The target is a bacterial plasmid stabilization protein.

Target sequence: MYTIVVSHSAEKDLERLPNAILKRVVIAIDGLASEPRPSGCKKLKGEKEQLYRVRIGDYRIIYMIADKIQVVDIRRIRHRKEVYE

Starting nanobody, numbered sequentially along its chain: QVQLAESGGGLVQPGGSLRLSCSASGGFAAIKSVGWYRQAPGKQRELVASIRIWSGGTTNYADSVKGRFTISRDNVEKRVYLEMNNLKPEDTAVYYCNADGYLGDYWGQGTQVTVSS

Predicted complex (target, then binder):
């Protein structure tokens, strides 16, 4: 199983979510420990990092996978209208 | 939902040690911090120690246990531990695990710690 790490930015993002979405997001994050590349995940283009996103309603969980150390790092939870750099 | 289970309580002589374990199921990522509380007969429940699960794992201790108790986390096993050393009779209580989470807080059912000669 992978170790889930939640970044400080992602912690703050979680605190701002509507309650209904928050529940679904937390369940999805927990699921990444056993399946870091679930159905419907998309790998984001980047040269240095293995960044992925999954969609939960109008929100996206942005995370990094470090397979060698079996870590999933939750970076941001952003509304689809928000630009993520 | 987060479900918490405590273990590791028991009877120990003064000066002894015990290690309490709190296991979390059903949403460990939902947990911001875990605290150990205790309640002795006739007394109010009091915070003993707490640890943030994320963001560096900041800990906090009641003055009465500083230097004797250590709280720690294992995010892989989804457990929080309370290592209790140099136990005293006044440490006798039911110890409860509490998770303060994004979706509300949760309590375990408690585990008895008895320090007696």

All structures and binding outcomes below are predicted by computer, and none has been measured.

The first mutant, G26R+L103Y, alters CDR1 and CDR3 of the starting nanobody, which the model cannot place reliably enough to assign contacts to Gly26 or Leu103. With G26R+L103Y, the predicted hold of the binder on the target loosens. The mutant's placement is just as uncertain, so no contact explains the decline. The starting sequence remains the parent, meaning the best design so far, from which each mutant is made.

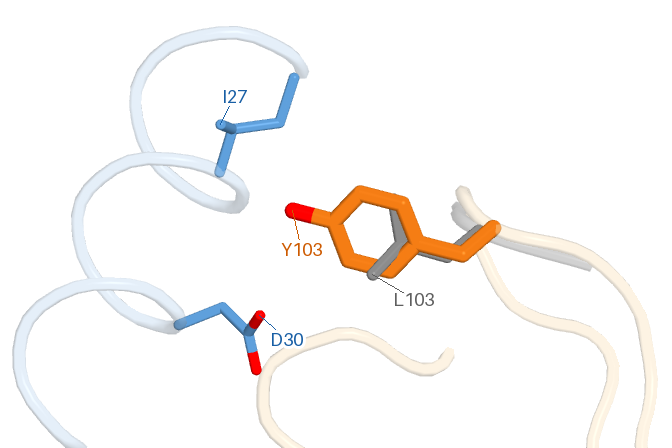
L103Y is shown near target Ile27 and Asp30, the old binder overlaid on the new pose, with the old side chain gray, the new one orange and target residues blue. Only one of the repeated predictions is pictured each time, with dashes for its possible hydrogen bonds; some don't hold up in repeat predictions, and the text doesn't count them.

Consider G27D+L103R, which puts charges into the same loops, again where the old residues have no assignable partners. Relative to the parent, the predicted affinity is raised, and a defined pose emerges. Asp27 forms a salt bridge with the target's Lys23. Arg103 hydrogen-bonds to the target's Asn19 and to the backbone of Glu15 and Leu17, while resting against Asn19 and Leu22. Arginine's long reach and hydrogen-bond donors plausibly suit the backbone carbonyls where a helix gives way to a loop, although either mutation could be responsible for the gain. This mutant becomes the parent.

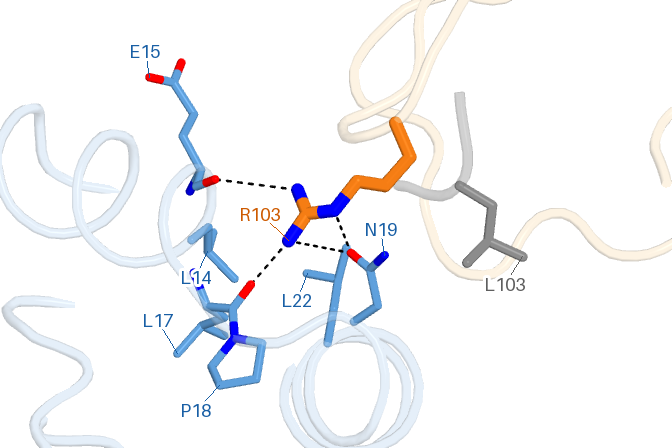
L103R is shown with target Glu15, Leu17, Asn19 and Leu22, the old binder overlaid on the new pose.

S55Y+Y102F changes Ser55 in CDR2, which shares a backbone hydrogen bond with the target's strand residue Ile4, and Tyr102 in CDR3, which hydrogen-bonds to target Glu11 and lies against Leu14 and Glu15. As a variant of the parent, it is predicted to be about equally effective. Tyr55 keeps the backbone bond, contacts target Val5 and Val6, and hydrogen-bonds to Glu11 and the Val6 backbone. Phe102, lacking a hydroxyl, gives up Glu11 and sits against Leu14 and Leu22, while the binder's Trp54 loses touch with target Asp30. Gains and losses may cancel, and the parent is kept.

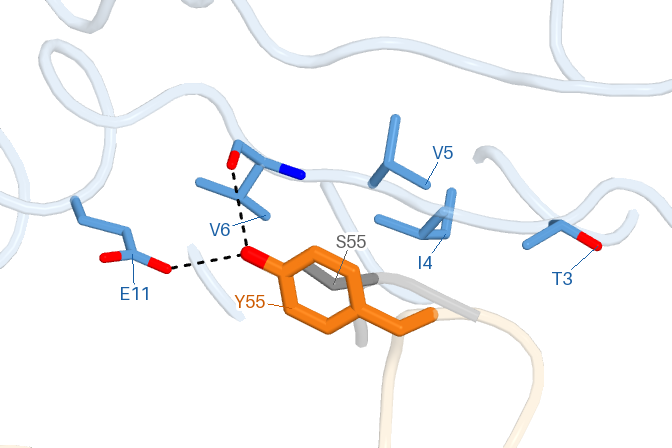
S55Y is shown beside target Ile4, Val5, Val6 and Glu11.

S55D+G56S replaces the same serine, bonded to target Ile4, together with Gly56, which only grazes target Thr3 and Ile4. Predicted binding stays essentially put, and neither mutation is retained. Asp55 preserves the bond to Ile4 and adds one to the backbone of Val6, while Ser56 remains peripheral. A bond between backbones can survive a change of side chain, and the added one may do little more than replace a bond to water.

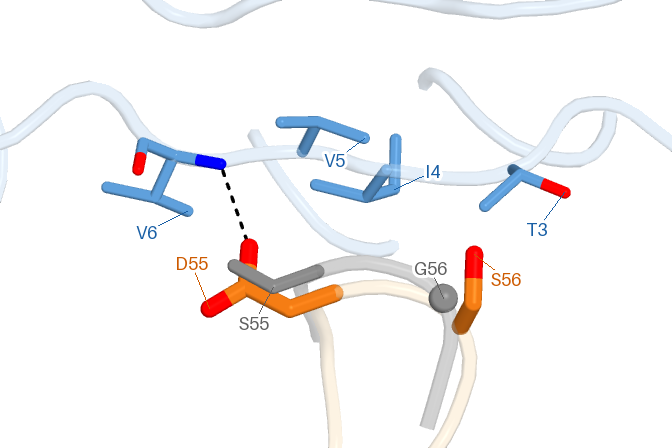
S55D and G56S are shown along the target stretch from Thr3 to Val6.

S55L+Y102R again exchanges the serine at the target's strand, along with the tyrosine that meets target Glu11, Leu14 and Glu15. In the model, this pair of mutations disfavors binding, and the binder no longer has a dependable placement. Arginine might seem a natural partner for the glutamates, but it may cover Leu14 less well than an aromatic ring does. Leu55 could equally be at fault.

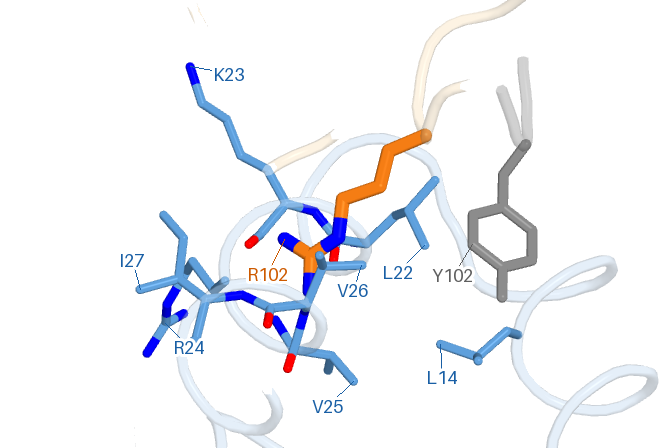
Y102R is shown near target Leu14, Leu22 and Lys23, the mutant overlaid on the parent's pose.

D27R+S55L reverses the charge of Asp27, the salt-bridge partner of target Lys23, and replaces Ser55 beside target Ile4. With these mutations, the predicted hold on the target loosens sharply, and no clear pose survives. Arginine would face a like charge at Lys23, a reasonable source of the loss, though the leucine's share cannot be separated out.

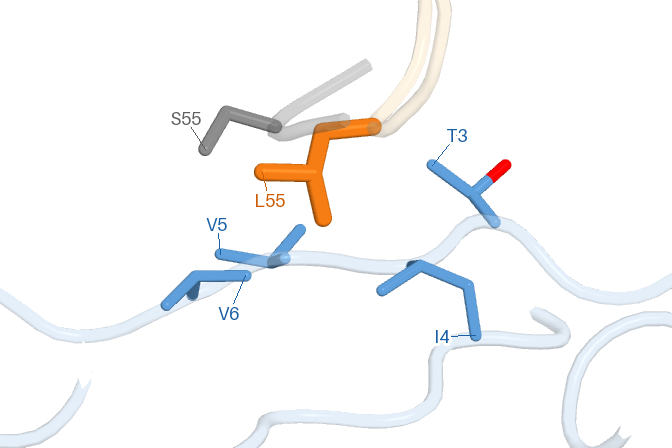
S55L is shown beside target Thr3 to Val6, the mutant overlaid on the parent's pose.

Consider S55L+R103I, which combines that change beside target Ile4 with removal of the arginine bonded to target Glu15, Leu17 and Asn19. Relative to the parent, computed affinity is greatly lowered, and the model cannot settle on a pose. An isoleucine side chain can make none of the arginine's hydrogen bonds, which probably matters. Leu55 has now appeared in three mutants predicted to be weaker, however, so it too remains suspect.

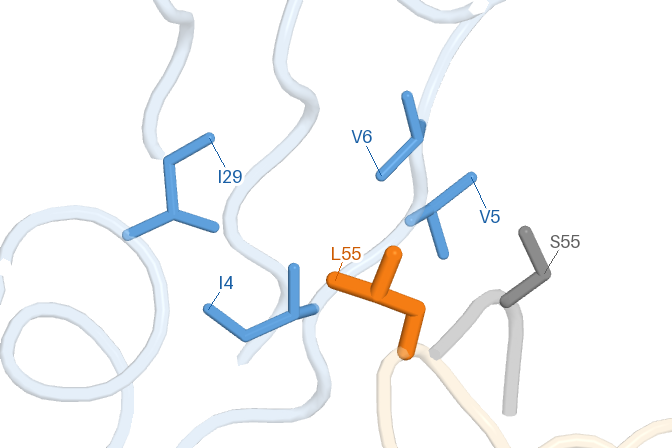
S55L is shown with target Ile4, Val5, Val6 and Ile29, the mutant overlaid on the parent's pose.

A30G+G56S concerns the margins, where the binder's Ala30 brushes target Leu22 and Val26 and its Gly56 brushes Thr3 and Ile4. The mutant is predicted to bind about as well as the parent, which is kept. Gly30 still skims Val26, and Ser56 makes the same faint contacts as glycine. Small exchanges at such lightly engaged positions appear to matter little.

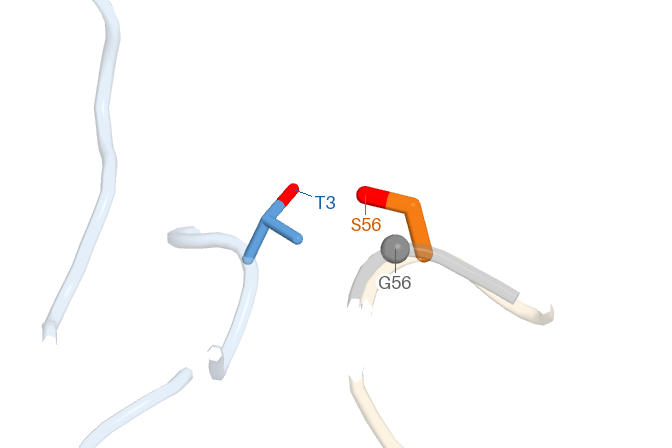
G56S is shown next to target Thr3.

D27S+G56I takes away the charge facing target Lys23 and enlarges the glycine near target Thr3 and Ile4. Predicted binding goes down steeply, leaving no trustworthy pose. Serine cannot form the salt bridge, on which this parent may depend. Alternatively, a bulky, branched isoleucine may distort a CDR2 loop that accepts glycine or serine.

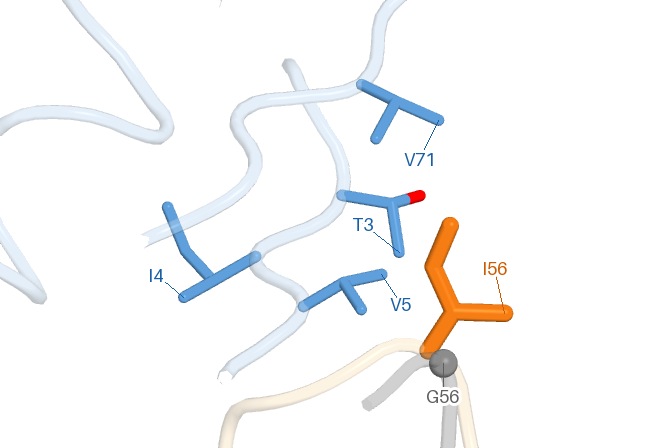
G56I is shown near target Thr3, Ile4, Val5 and Val71, the mutant overlaid on the parent's pose.

S55F+G101S replaces Ser55, with its backbone bond to target Ile4, and Gly101 in CDR3, which has no persistent partner. Together the mutations strongly favor binding in the model, and this mutant becomes the parent. The pose shifts, and Phe55 nestles among the target's Ile4, Val6, Leu14, Val26 and Ile29, its backbone hydrogen-bonding to Asp30. The binder's Trp54 leaves Ile4 and Val6 and gains Ile27, while Asp27 trades its salt bridge for a hydrogen bond to target Asn19.

Burial of a flat, nonpolar ring between the target's strand and helices is the likeliest explanation. Hydrophobicity alone seems insufficient, given the leucine mutants, and the earlier tyrosine lay elsewhere, with polar partners. Ser101 makes no lasting contact, but an effect on loop shape cannot be excluded.

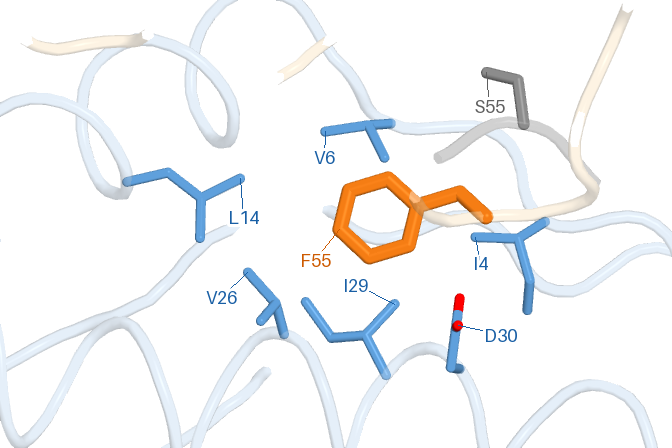
S55F is shown among target Ile4, Val6, Leu14, Val26, Ile29 and Asp30, the old binder overlaid on the new pose.

D27G+F28Y changes two CDR1 residues, Asp27, now bonded to target Asn19, and Phe28, which has no regular contact. With D27G+F28Y, the predicted hold on the target tightens, and both mutations are carried forward in the new parent. Neither Gly27 nor Tyr28 engages the target consistently, so the contacts do not explain the gain. Whatever the aspartate offered in the earlier pose, it appears dispensable in this one.

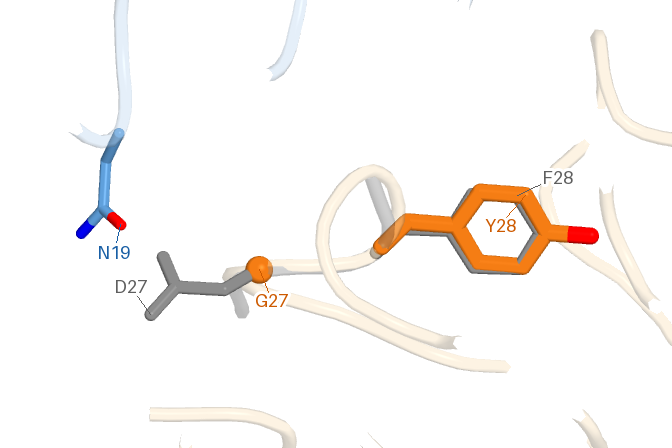
D27G and F28Y are shown with target Asn19.

Consider W54Y+F55Y. In the parent, Trp54 covers target Val26, Ile27 and Asp30, and Phe55 fills the hydrophobic pocket beside them. The predicted affinity of the mutant is markedly lowered. In a shifted pose, Tyr54 contacts only Val26, Tyr55 contacts only Asp30, and the binder's Tyr102 loses its bond to target Glu11. A hydroxyl is probably costly to bury in that pocket, and the smaller ring at position 54 may add to the loss.

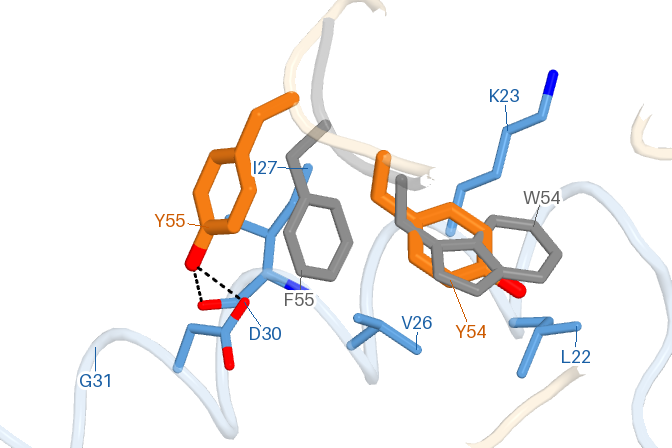
W54Y and F55Y are shown near target Val26, Ile27 and Asp30, the old binder overlaid on the new pose.

F55S+R103L restores two starting residues, removing the ring from the target's pocket and the arginine bonded to target Glu15, Leu17 and Asn19. As a variant of the parent, it is predicted to be a far weaker binder, with no well-defined placement. Serine is too small to fill the pocket and leucine cannot supply the hydrogen bonds, so two anchors are probably lost at once.

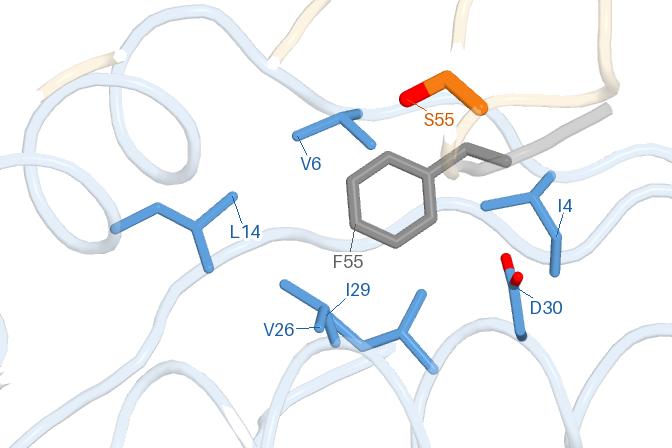
F55S is shown among target Ile4, Val6, Leu14, Val26 and Ile29, the mutant overlaid on the parent's pose.

A29L+W54Y enlarges Ala29, which lies against target Lys23, and replaces the tryptophan spanning target Val26, Ile27 and Asp30. Modelled binding goes down substantially. Leu29 still meets Lys23, and Tyr54 keeps Val26 and Asp30 but misses Ile27. Both mutants bearing Tyr54 lose that contact, suggesting that the broader tryptophan ring matters, although crowding by Leu29 is also possible.

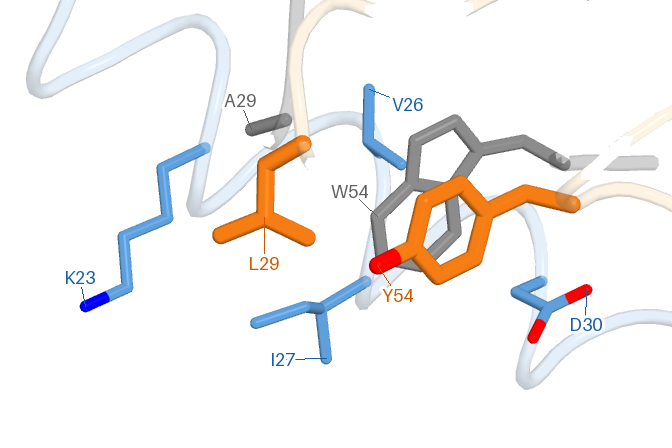
A29L and W54Y are shown with target Lys23, Val26, Ile27 and Asp30.

A30K+F55N replaces Ala30, in slight contact with target Leu22, and the phenylalanine in the target's pocket. This pair strongly disfavors predicted binding. The binder adopts a different pose, in which Lys30 hydrogen-bonds to target His8 and forms a salt bridge with Glu11, while Asn55 retains only the backbone bond to Asp30. The new polar contacts apparently cannot compensate for leaving the pocket.

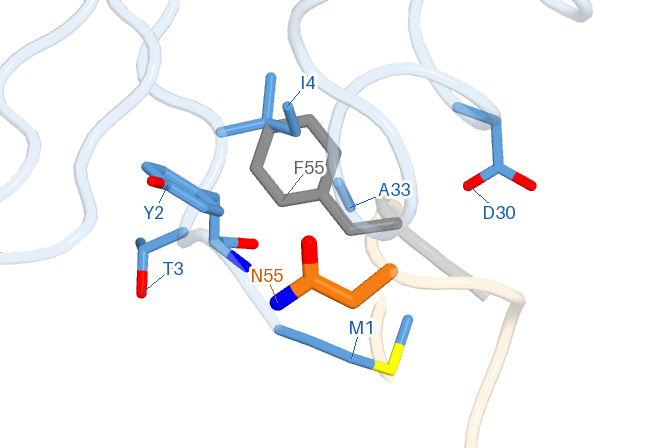
F55N is shown near target Thr3, Ile4, Asp30 and Ala33, the old binder overlaid on the new pose.

W54E+F55A removes both CDR2 rings, one from the target's helix surface at Val26, Ile27 and Asp30 and the other from the adjoining pocket. With these mutations, the predicted hold loosens greatly, and the pose becomes indeterminate. Alanine would leave the pocket mostly empty, and glutamate would bring a negative charge toward nonpolar side chains and Asp30.

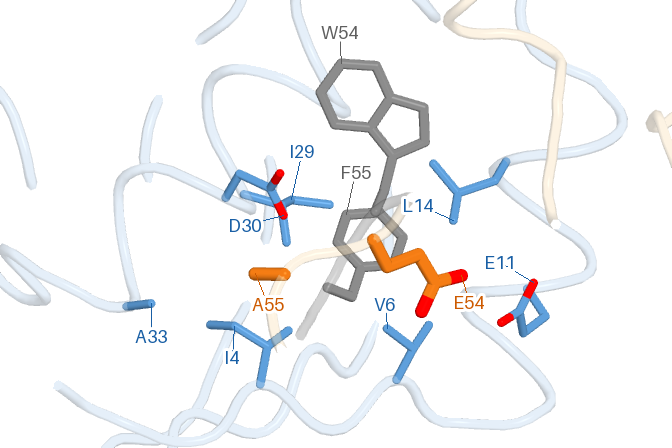
W54E and F55A are shown near target Ile4, Val6, Leu14, Ile29 and Asp30, the mutant overlaid on the parent's pose.

The best design overall carries F28Y+S55F+G101S+L103R, with position 27 back at its original glycine. It is predicted to bind far better than the starting nanobody, although its modelled interface is only moderately certain.

Final sequence: QVQLAESGGGLVQPGGSLRLSCSASGGYAAIKSVGWYRQAPGKQRELVASIRIWFGGTTNYADSVKGRFTISRDNVEKRVYLEMNNLKPEDTAVYYCNADSYRGDYWGQGTQVTVSS

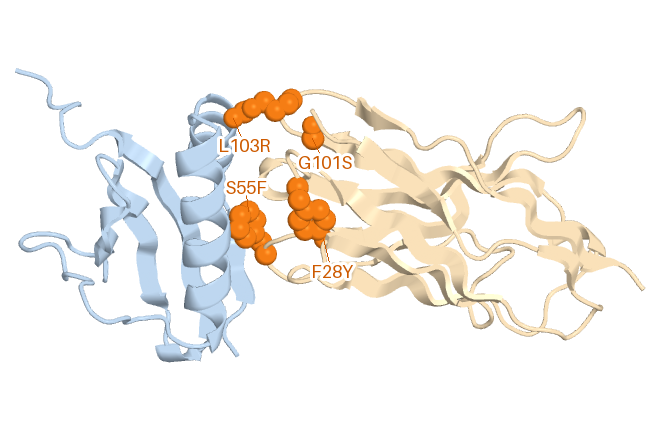
The final complex is shown with the target pale blue, the binder pale orange and the side chains that differ from the start as orange spheres.

The predictions favor a binder with a hydrophobic center and hydrogen bonds around it. Position 55 is best served by phenylalanine, buried among target Ile4, Val6, Leu14, Val26 and Ile29, and position 54 by tryptophan, spread over Val26, Ile27 and Asp30. In CDR3, the models favor arginine at 103, bonding to target Asn19 and the Glu15 and Leu17 backbone. Tyrosine at 102 bonds to target Glu11 and covers Leu14, Glu15 and Leu22, though phenylalanine was tolerated there in one earlier mutant. Small residues appear adequate at 27, 29, 30 and 56. The framework's Lys78 sits near target Lys23, a possible repulsion that remains untested.

Because every mutant carries two mutations, these assignments are inferences. They argue against small or polar replacements for Phe55, smaller or acidic replacements for Trp54, nonpolar residues at 103, and trading the buried ring for a salt bridge elsewhere.